A nanobody against the exodeoxyribonuclease 7 small subunit

Our target was the small subunit of exodeoxyribonuclease 7 from Eubacteriales, part of an enzyme that degrades single-stranded DNA. The site was a largely helical surface, rich in hydrophobic side chains, together with a short loop.

The target sequence was: MAEKKTKTIEENMIRLNEINNLMGDSSIKLEESFKLYKEGVELVEKCKKQLADVEKQIVILEEQGNKNE

The starting nanobody was: QVQLQESGGGLVQAGGSLRLSCAASRSISSFNFMNWYRQPPGMQRELVATIVSSGGTDYADSVKGRFTISRDRARNTVYLQMNSLKPEDTGVYYCNALGLSVAALGILDYWGQGTQVTVSS

Predicted structure:
């Protein structure tokens, strides 16, 4: 198995969009839909955490900019 | 928030039929799955029927051929037609809406309050 230790938010969002499209496919089997949904839930949690970290950095930069004015 | 409201439960003789309804307060097209679960007395909640957003359906083996899930997108309502009812179909039936909101990075997982179905022998 050659699994990446960390994926970027962009990579995770790409997979999330792929999952969403696959789940909407009329030919997909129900069992596969549940498997994709479970993966999607995990990715949503990962992306939310990654986004929260980015938002923290934006707030820090805004605070630094205001102090320099 | 989404509200799910079940109706149509009751007491019925074995061999009878009931039609359950689940009215949603927003578009049911927003969800990847609309599900019916049931909780028999003293048992864990179990999946009975599923309709996916693409229109595919599936059923627990115990209800195949007797139960039919369907939907009316215009009325935001999901149905469970239950025919040839058996005493073992007795339980509280719950409507459930599941989905991923990629745009909102959120999990949609809503449940109704349940409707009692009692099948007498």
């Amino acid at each position: 198995m050659a699994e990446k230790k960390t994926k970027t938010i962009e990579e995770n969002m790409i997979r999330l969009n792929e999952i969403n499209n696959l789940m909407g496919d009329s030919s997909i089997k129900l069992e596969e839909s549940f498997k994709l949904y479970k993966e999607g839930v995990e990715l949503v949690e990962k992306c939310k955490k990654q986004l929260a970290d980015v938002e923290k950095q934006i707030v820090i930069l805004e605070e630094q900019g205001n102090k320099n004015e | 928030q989404v509200q799910l409201q079940e109706s149509g439960g009751g007491l019925v003789q074995a061999g009878g039929s009931l039609r359950l309804s689940c009215a949603a307060s927003r578009s049911i097209s927003s969800f990847n799955f609309m599900n019916w679960y049931r909780q028999p007395p003293g048992m864990q909640r179990e999946l009975v029927a599923t309709i996916v957003s693409s229109g595919g359906t599936d059923y627990a083996d115990s209800v195949k051929g007797r139960f039919t899930i369907s939907r009316d997108r215009a009325r935001n309502t999901v149905y469970l037609q239950m025919n040839s009812l058996k005493p073992e179909d007795t339980g509280v039936y719950y409507c459930n809406a599941l989905g991923l909101s990629v745009a909102a990075l959120g999990i949609l997982d809503y449940w109704g309050q349940g409707t009692q179905v009692t099948v007498s022998s």

Numbering ran sequentially along each chain, without an antibody scheme. Every structure and outcome here was computed, and none was tested by experiment.

In the starting model, F33 in the binder's CDR1 loop sat among target M23, S33, F34 and Y37. CDR2 lay against target S26 and L30, while CDR3 spread L98, L100, V102, L105 and I107 across the helices. In each round, a script made substitutions in the parent, meaning the best design so far.

With V102→D + L105→F, our first round, predicted binding came out weaker than for the parent. Binder V102 had rested on target L16 and N20, and L105 on target M13, C47 and K48. The variant could not be placed reliably, so a penalty for putting charge beside a leucine was only one possible explanation.

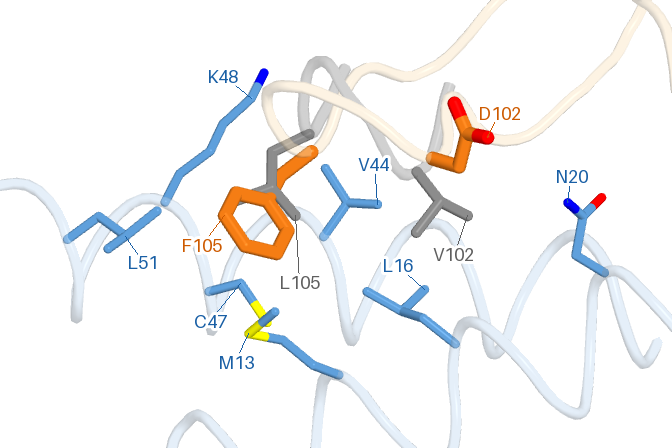
V102→D + L105→F is shown near target M13, L16, N20 and C47, with old side chains gray, new ones orange and target residues blue. The close-ups each come from a single predicted structure, whose polar contacts are dashed; the text counts only contacts that most of the models share.

Modeling suggested that, upon L98→F + V102→L, the binder lost a great deal of affinity. In the parent, L98 had met target Y37, and V102 target L16 and N20. Both replacements were larger and may have crowded the interface, but there was no trustworthy pose to inspect.

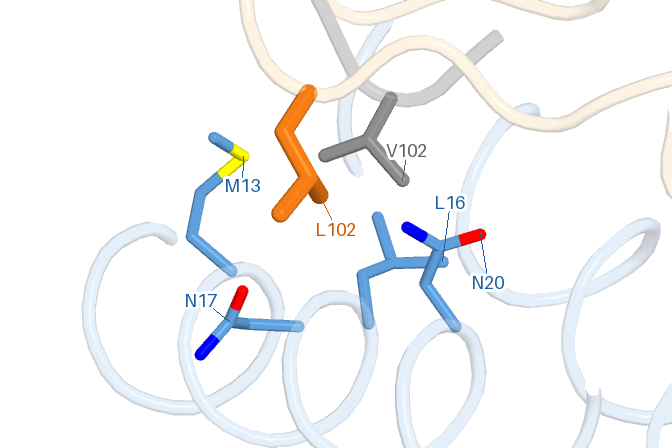
V102→L is shown beside target M13, L16, N17 and N20.

Checked in silico, D58→M + L100→Y looked like a large downgrade. Binder D58 had lain against target L30, and L100 against target Y37, G40 and V41. The new arrangement was uncertain, though a bulky ring with a hydroxyl might have suited the surface around that glycine poorly.

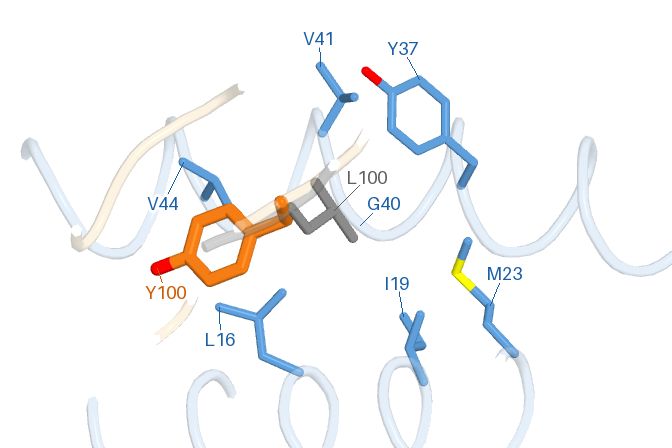
L100→Y is overlaid on the parent's pose near target Y37, G40 and V41.

With G99→P + I107→L in place, predicted binding fell sharply. Binder G99 had only grazed target Y37, while I107 had covered target V41 and V44. Proline restricts the backbone and may have distorted CDR3, although no dependable pose emerged to show it.

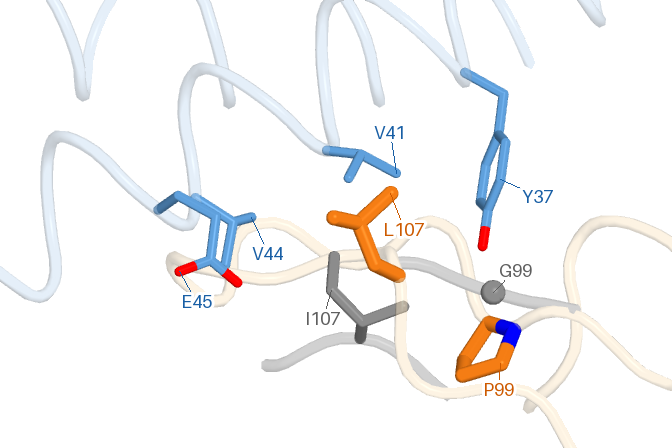
G99→P + I107→L is overlaid on the parent's pose beside target Y37, V41, V44 and E45.

With F33→Y + L100→Y, computed binding came out far weaker than for the parent. Both original side chains had touched target Y37, and both replacements brought a hydroxyl to largely nonpolar surroundings. Burying those groups could have been costly, but the model left their placement unresolved.

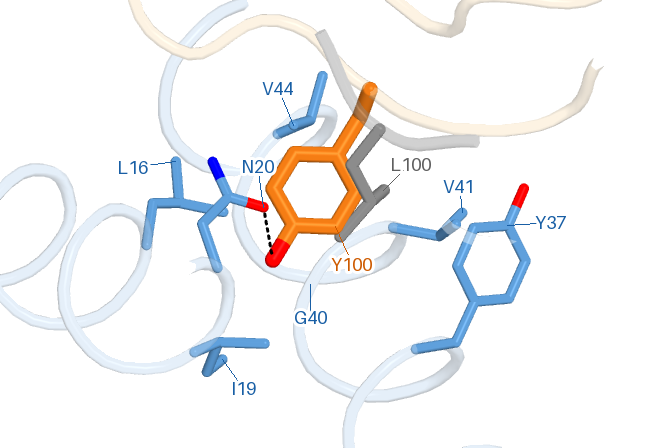
L100→Y is shown among target L16, I19, N20, Y37 and G40.

Modeling suggested that, upon G106→R + I107→V, the binder gained affinity. The smaller valine kept the contacts with target V41 and V44, and arginine, like the glycine before it, merely brushed target V44. These unchanged contacts did not explain the gain. Both substitutions were carried forward.

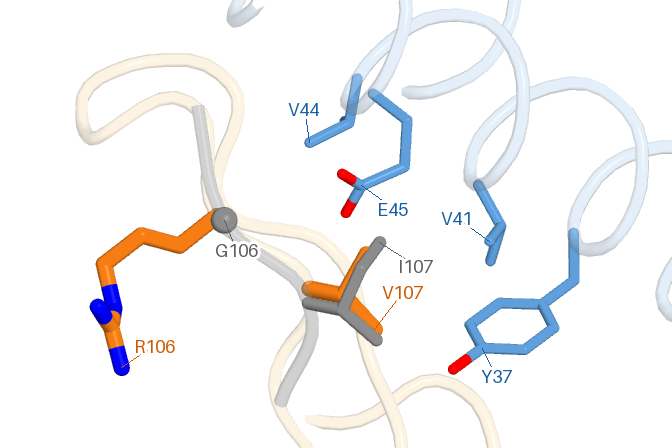
G106→R + I107→V is shown beside target Y37, V41, V44 and E45.

In silico, L100→F + L105→F looked like a downgrade from this new parent. Binder F100 reached target L16, I19, N20 and V44 but left M23 and V41, while F105 traded target V44 and K48 for M13 and L51. CDR2 gained hydrogen bonds to target M23, and binder V102 lost target N20. The rings seemed to shift the fit without improving it.

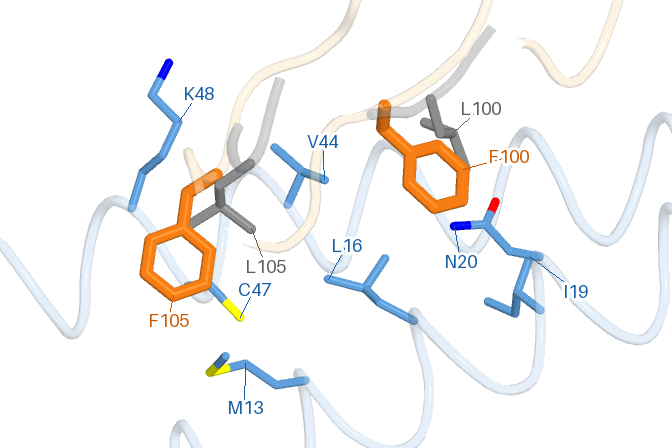
L100→F + L105→F is shown among target M13, L16, I19, N20, V44 and C47.

With V52→P + G56→A in place, predicted binding rose. In CDR2, proline settled against target L30, which valine had only skimmed, and alanine lightly touched target I28 and L30, where glycine had made no lasting contact. Binder S53 and S54 gained hydrogen bonds to the backbone of target M23, and binder N32 reached target Y37, although V102 lost target N20. Both substitutions limit backbone freedom, so together they may have steadied the loop. This became the parent.

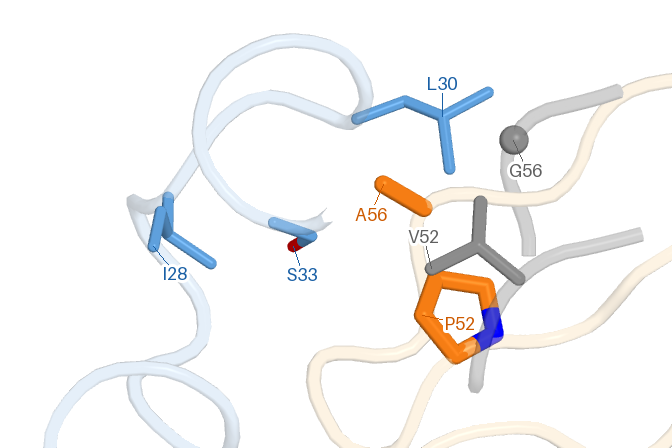
V52→P + G56→A is shown beside target I28, L30 and S33.

With F33→W + S54→L, modeled binding came out far weaker. Tryptophan reached target L30 but left M23, and leucine lay against target S26 instead of making serine's backbone bond to M23. Binder S53 also lost its hydrogen bond, and P52 its contact with target L30. The added bulk probably displaced CDR2, at a cost that new CDR3 contacts did not cover.

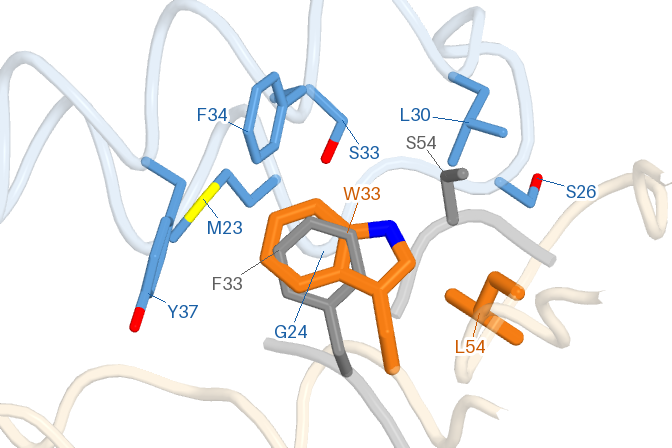
F33→W + S54→L is shown among target M23, S26, L30, F34 and Y37.

Modeling suggested that, upon N32→I + R106→M, the binder lost affinity. In CDR1, asparagine had hydrogen-bonded to target N20 and touched M23 and Y37, whereas isoleucine kept only M23. Binder S54 also lost its backbone bond. Position 106 still just grazed target V44, so the missing amide seemed the likelier cause, though it was not tested alone.

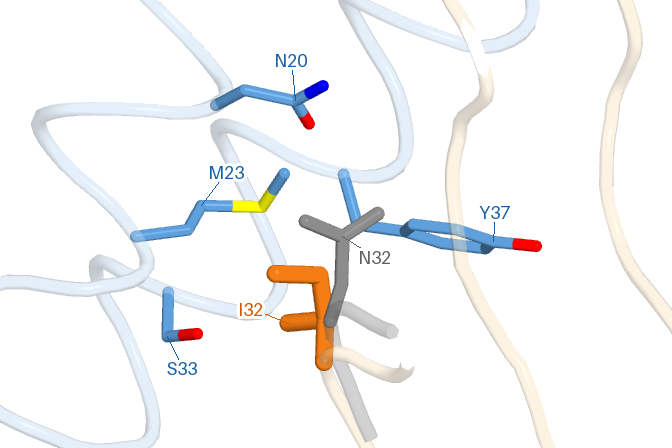
N32→I is shown beside target N20, M23, S33 and Y37.

Checked computationally, F33→L + V107→I looked like a step down. Leucine kept target M23 and F34 but gave up S33 and Y37, and binder N32 lost target Y37 too. Isoleucine added target E45, and binder L108 gained a backbone hydrogen bond to target Y37. Those additions apparently could not replace the broad face of phenylalanine.

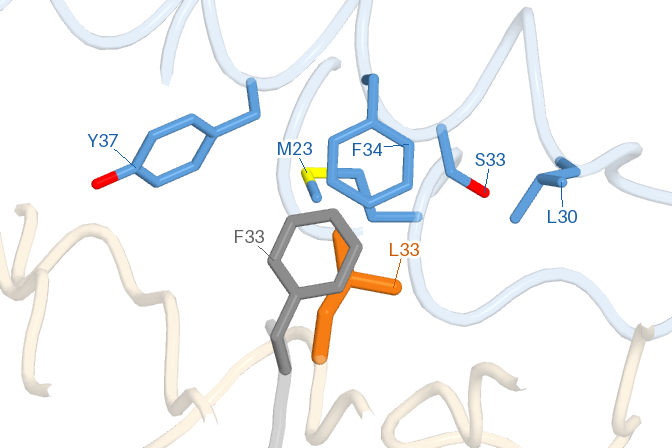
F33→L is shown among target M23, L30, S33, F34 and Y37.

With F33→R + T50→M in place, predicted binding fell steeply. Arginine made only glancing contact with target S33 and F34. Methionine reached target L30, which threonine had not steadily touched in this parent, but binder P52 lost that same residue and S54 lost its backbone bond. Charge in a hydrophobic patch and competition for target L30 were both plausible causes.

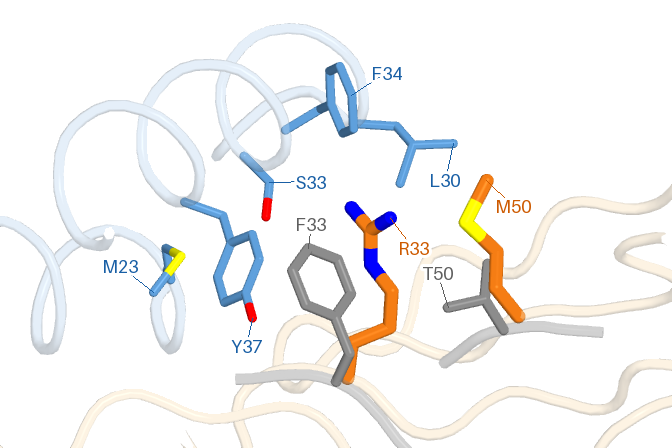
F33→R + T50→M is shown among target M23, L30, S33, F34 and Y37.

With S53→V + G99→K, computed binding came out about equal to the parent's. Valine exchanged serine's hydrogen bond to target M23 for nonpolar contact with it, while lysine, like glycine, hardly met target Y37. Binder S54 lost its backbone bond and V102 lost target M13, so the new packing may have offset those losses. The parent was kept.

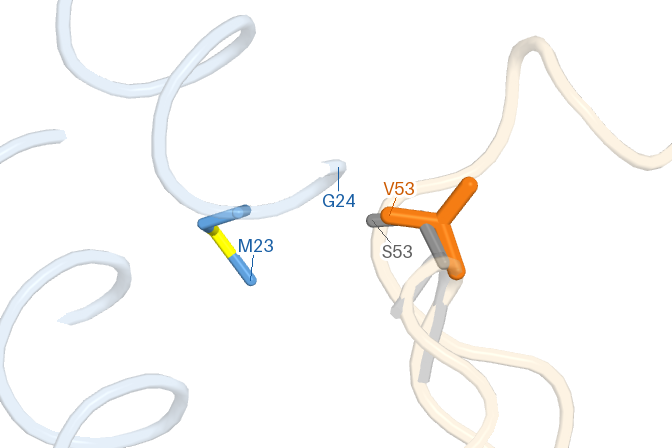
S53→V is shown beside target M23 and G24.

Modeling suggested that, upon L98→F + V107→I, the binder lost affinity. The new ring pressed against target Y37, which leucine had only brushed in this parent, and isoleucine kept target V41 and V44. Binder F33, however, lost target M23. Filling space beside the tyrosine may have disturbed the packing next door.

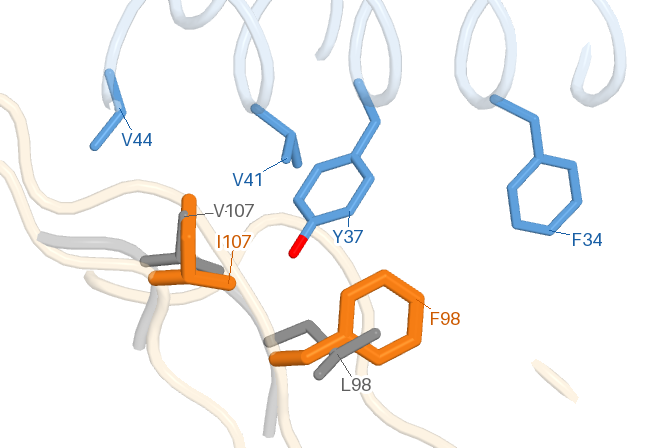
L98→F + V107→I is shown beside target F34, Y37, V41 and V44.

In silico, L105→V + V107→L looked like a wash. Binder V105 kept target C47 and added K48 and L51, while L107 still covered target V41 and V44. This end of CDR3 seemed to tolerate some reshuffling of aliphatic side chains. Neither substitution was carried forward.

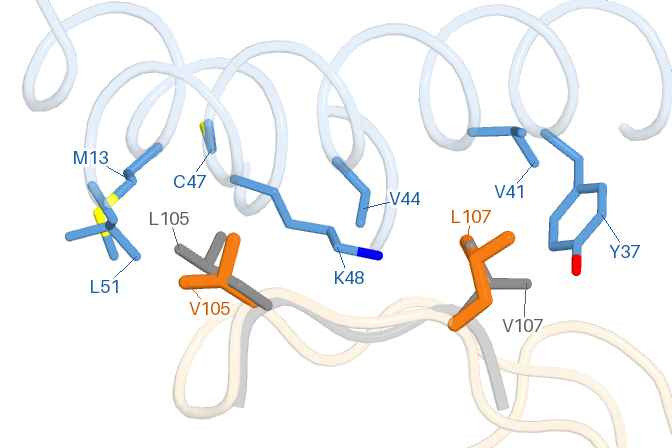
L105→V + V107→L is shown near target V41, V44, C47, K48 and L51.

With S54→T + R106→N in place, predicted binding fell. Threonine lost the backbone bond to target M23 and only skimmed the adjoining loop, while asparagine lightly touched target V44 and K48. Binder N32 and S53 lost their hydrogen bonds too. Threonine's branch may have hindered a close backbone approach, though removing the arginine could also have mattered.

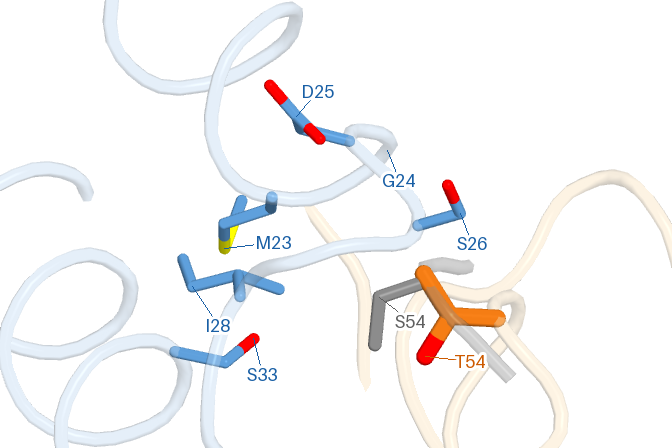
S54→T is shown beside target M23, G24, D25, S26 and I28.

With F33→L + L100→M, modeled binding came out far weaker than for the parent. This time leucine kept target F34 and Y37 but lost M23 and S33. Methionine kept target Y37 and G40 but lost V41 and the backbone hydrogen bond to N20. The drop exceeded that of the earlier pair containing F33→L, which suggested that flexible methionine added a cost.

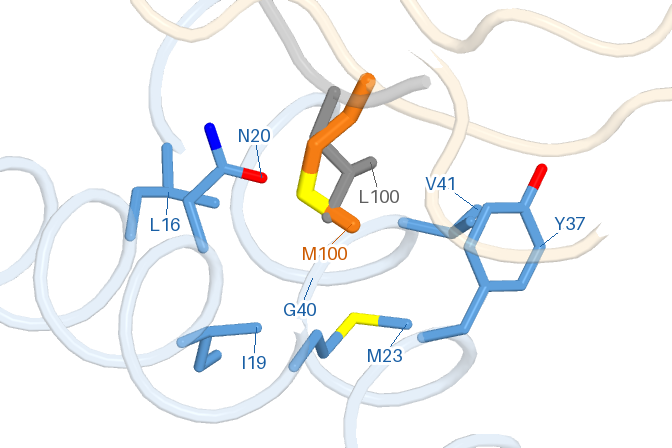
L100→M is shown among target N20, M23, Y37, G40 and V41.

Modeling suggested that, upon S54→G + L100→I, the binder gained affinity. Glycine preserved the backbone bond to target M23. Isoleucine kept the backbone bond to target N20 and the contacts with Y37 and G40, though not V41, and binder P52 gained target S33. Glycine may have eased the CDR2 turn, or isoleucine steadied CDR3, but their effects were not separated. Both were kept.

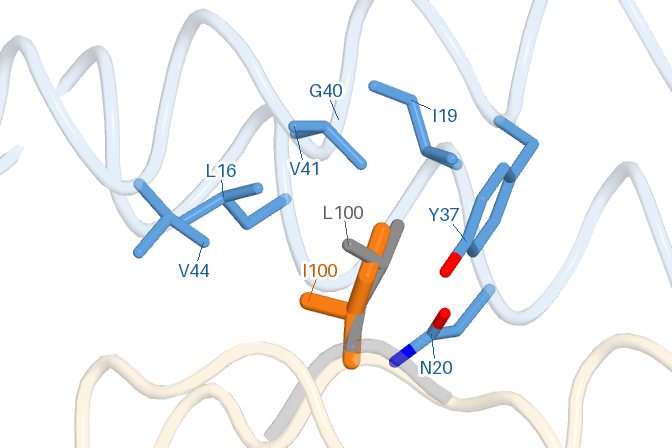
L100→I is shown among target L16, N20, Y37, G40 and V41.

That design was the best overall, with a confidently modeled interface and far better predicted binding than the start. It carried V52→P + S54→G + G56→A + L100→I + G106→R + I107→V.

Its sequence was: QVQLQESGGGLVQAGGSLRLSCAASRSISSFNFMNWYRQPPGMQRELVATIPSGGATDYADSVKGRFTISRDRARNTVYLQMNSLKPEDTGVYYCNALGISVAALRVLDYWGQGTQVTVSS

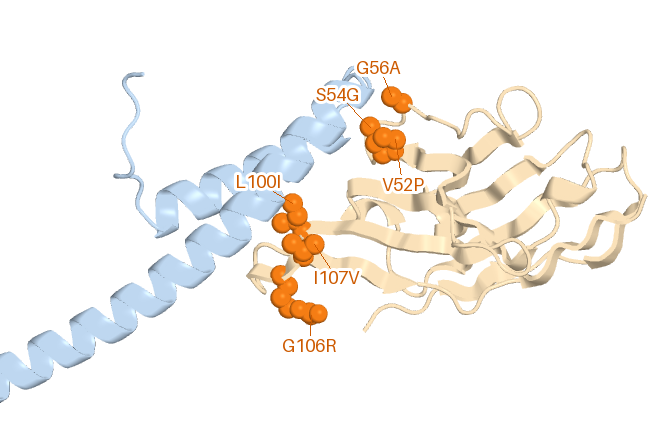
The final complex is shown with the target pale blue, the binder pale orange and side chains that differ from the start as orange spheres.

So what did this target want? In CDR1, the predictions favored phenylalanine at 33, against target M23, S33, F34 and Y37, beside an asparagine at 32 bonded to target N20. In CDR2, they favored compact residues, with P52 and A56 joining D58 against target L30, and S53 and G54 bonding to the backbone of target M23. In CDR3, they favored branched aliphatic side chains: I100 over target Y37 and G40, V102 against target M13, L16 and N17, leucine or valine at 105 by target C47, and V107 on target V41 and V44. Binder R106 came along without a clear interface role.

Because substitutions came in pairs, the warnings remained inferences. The predictions went against every variant that replaced binder F33 or V102, put an aromatic ring at 98, 100 or 105, or enlarged residue 54. They favored one central phenylalanine, modest hydrophobic side chains along the helices, and room for the two backbones to meet.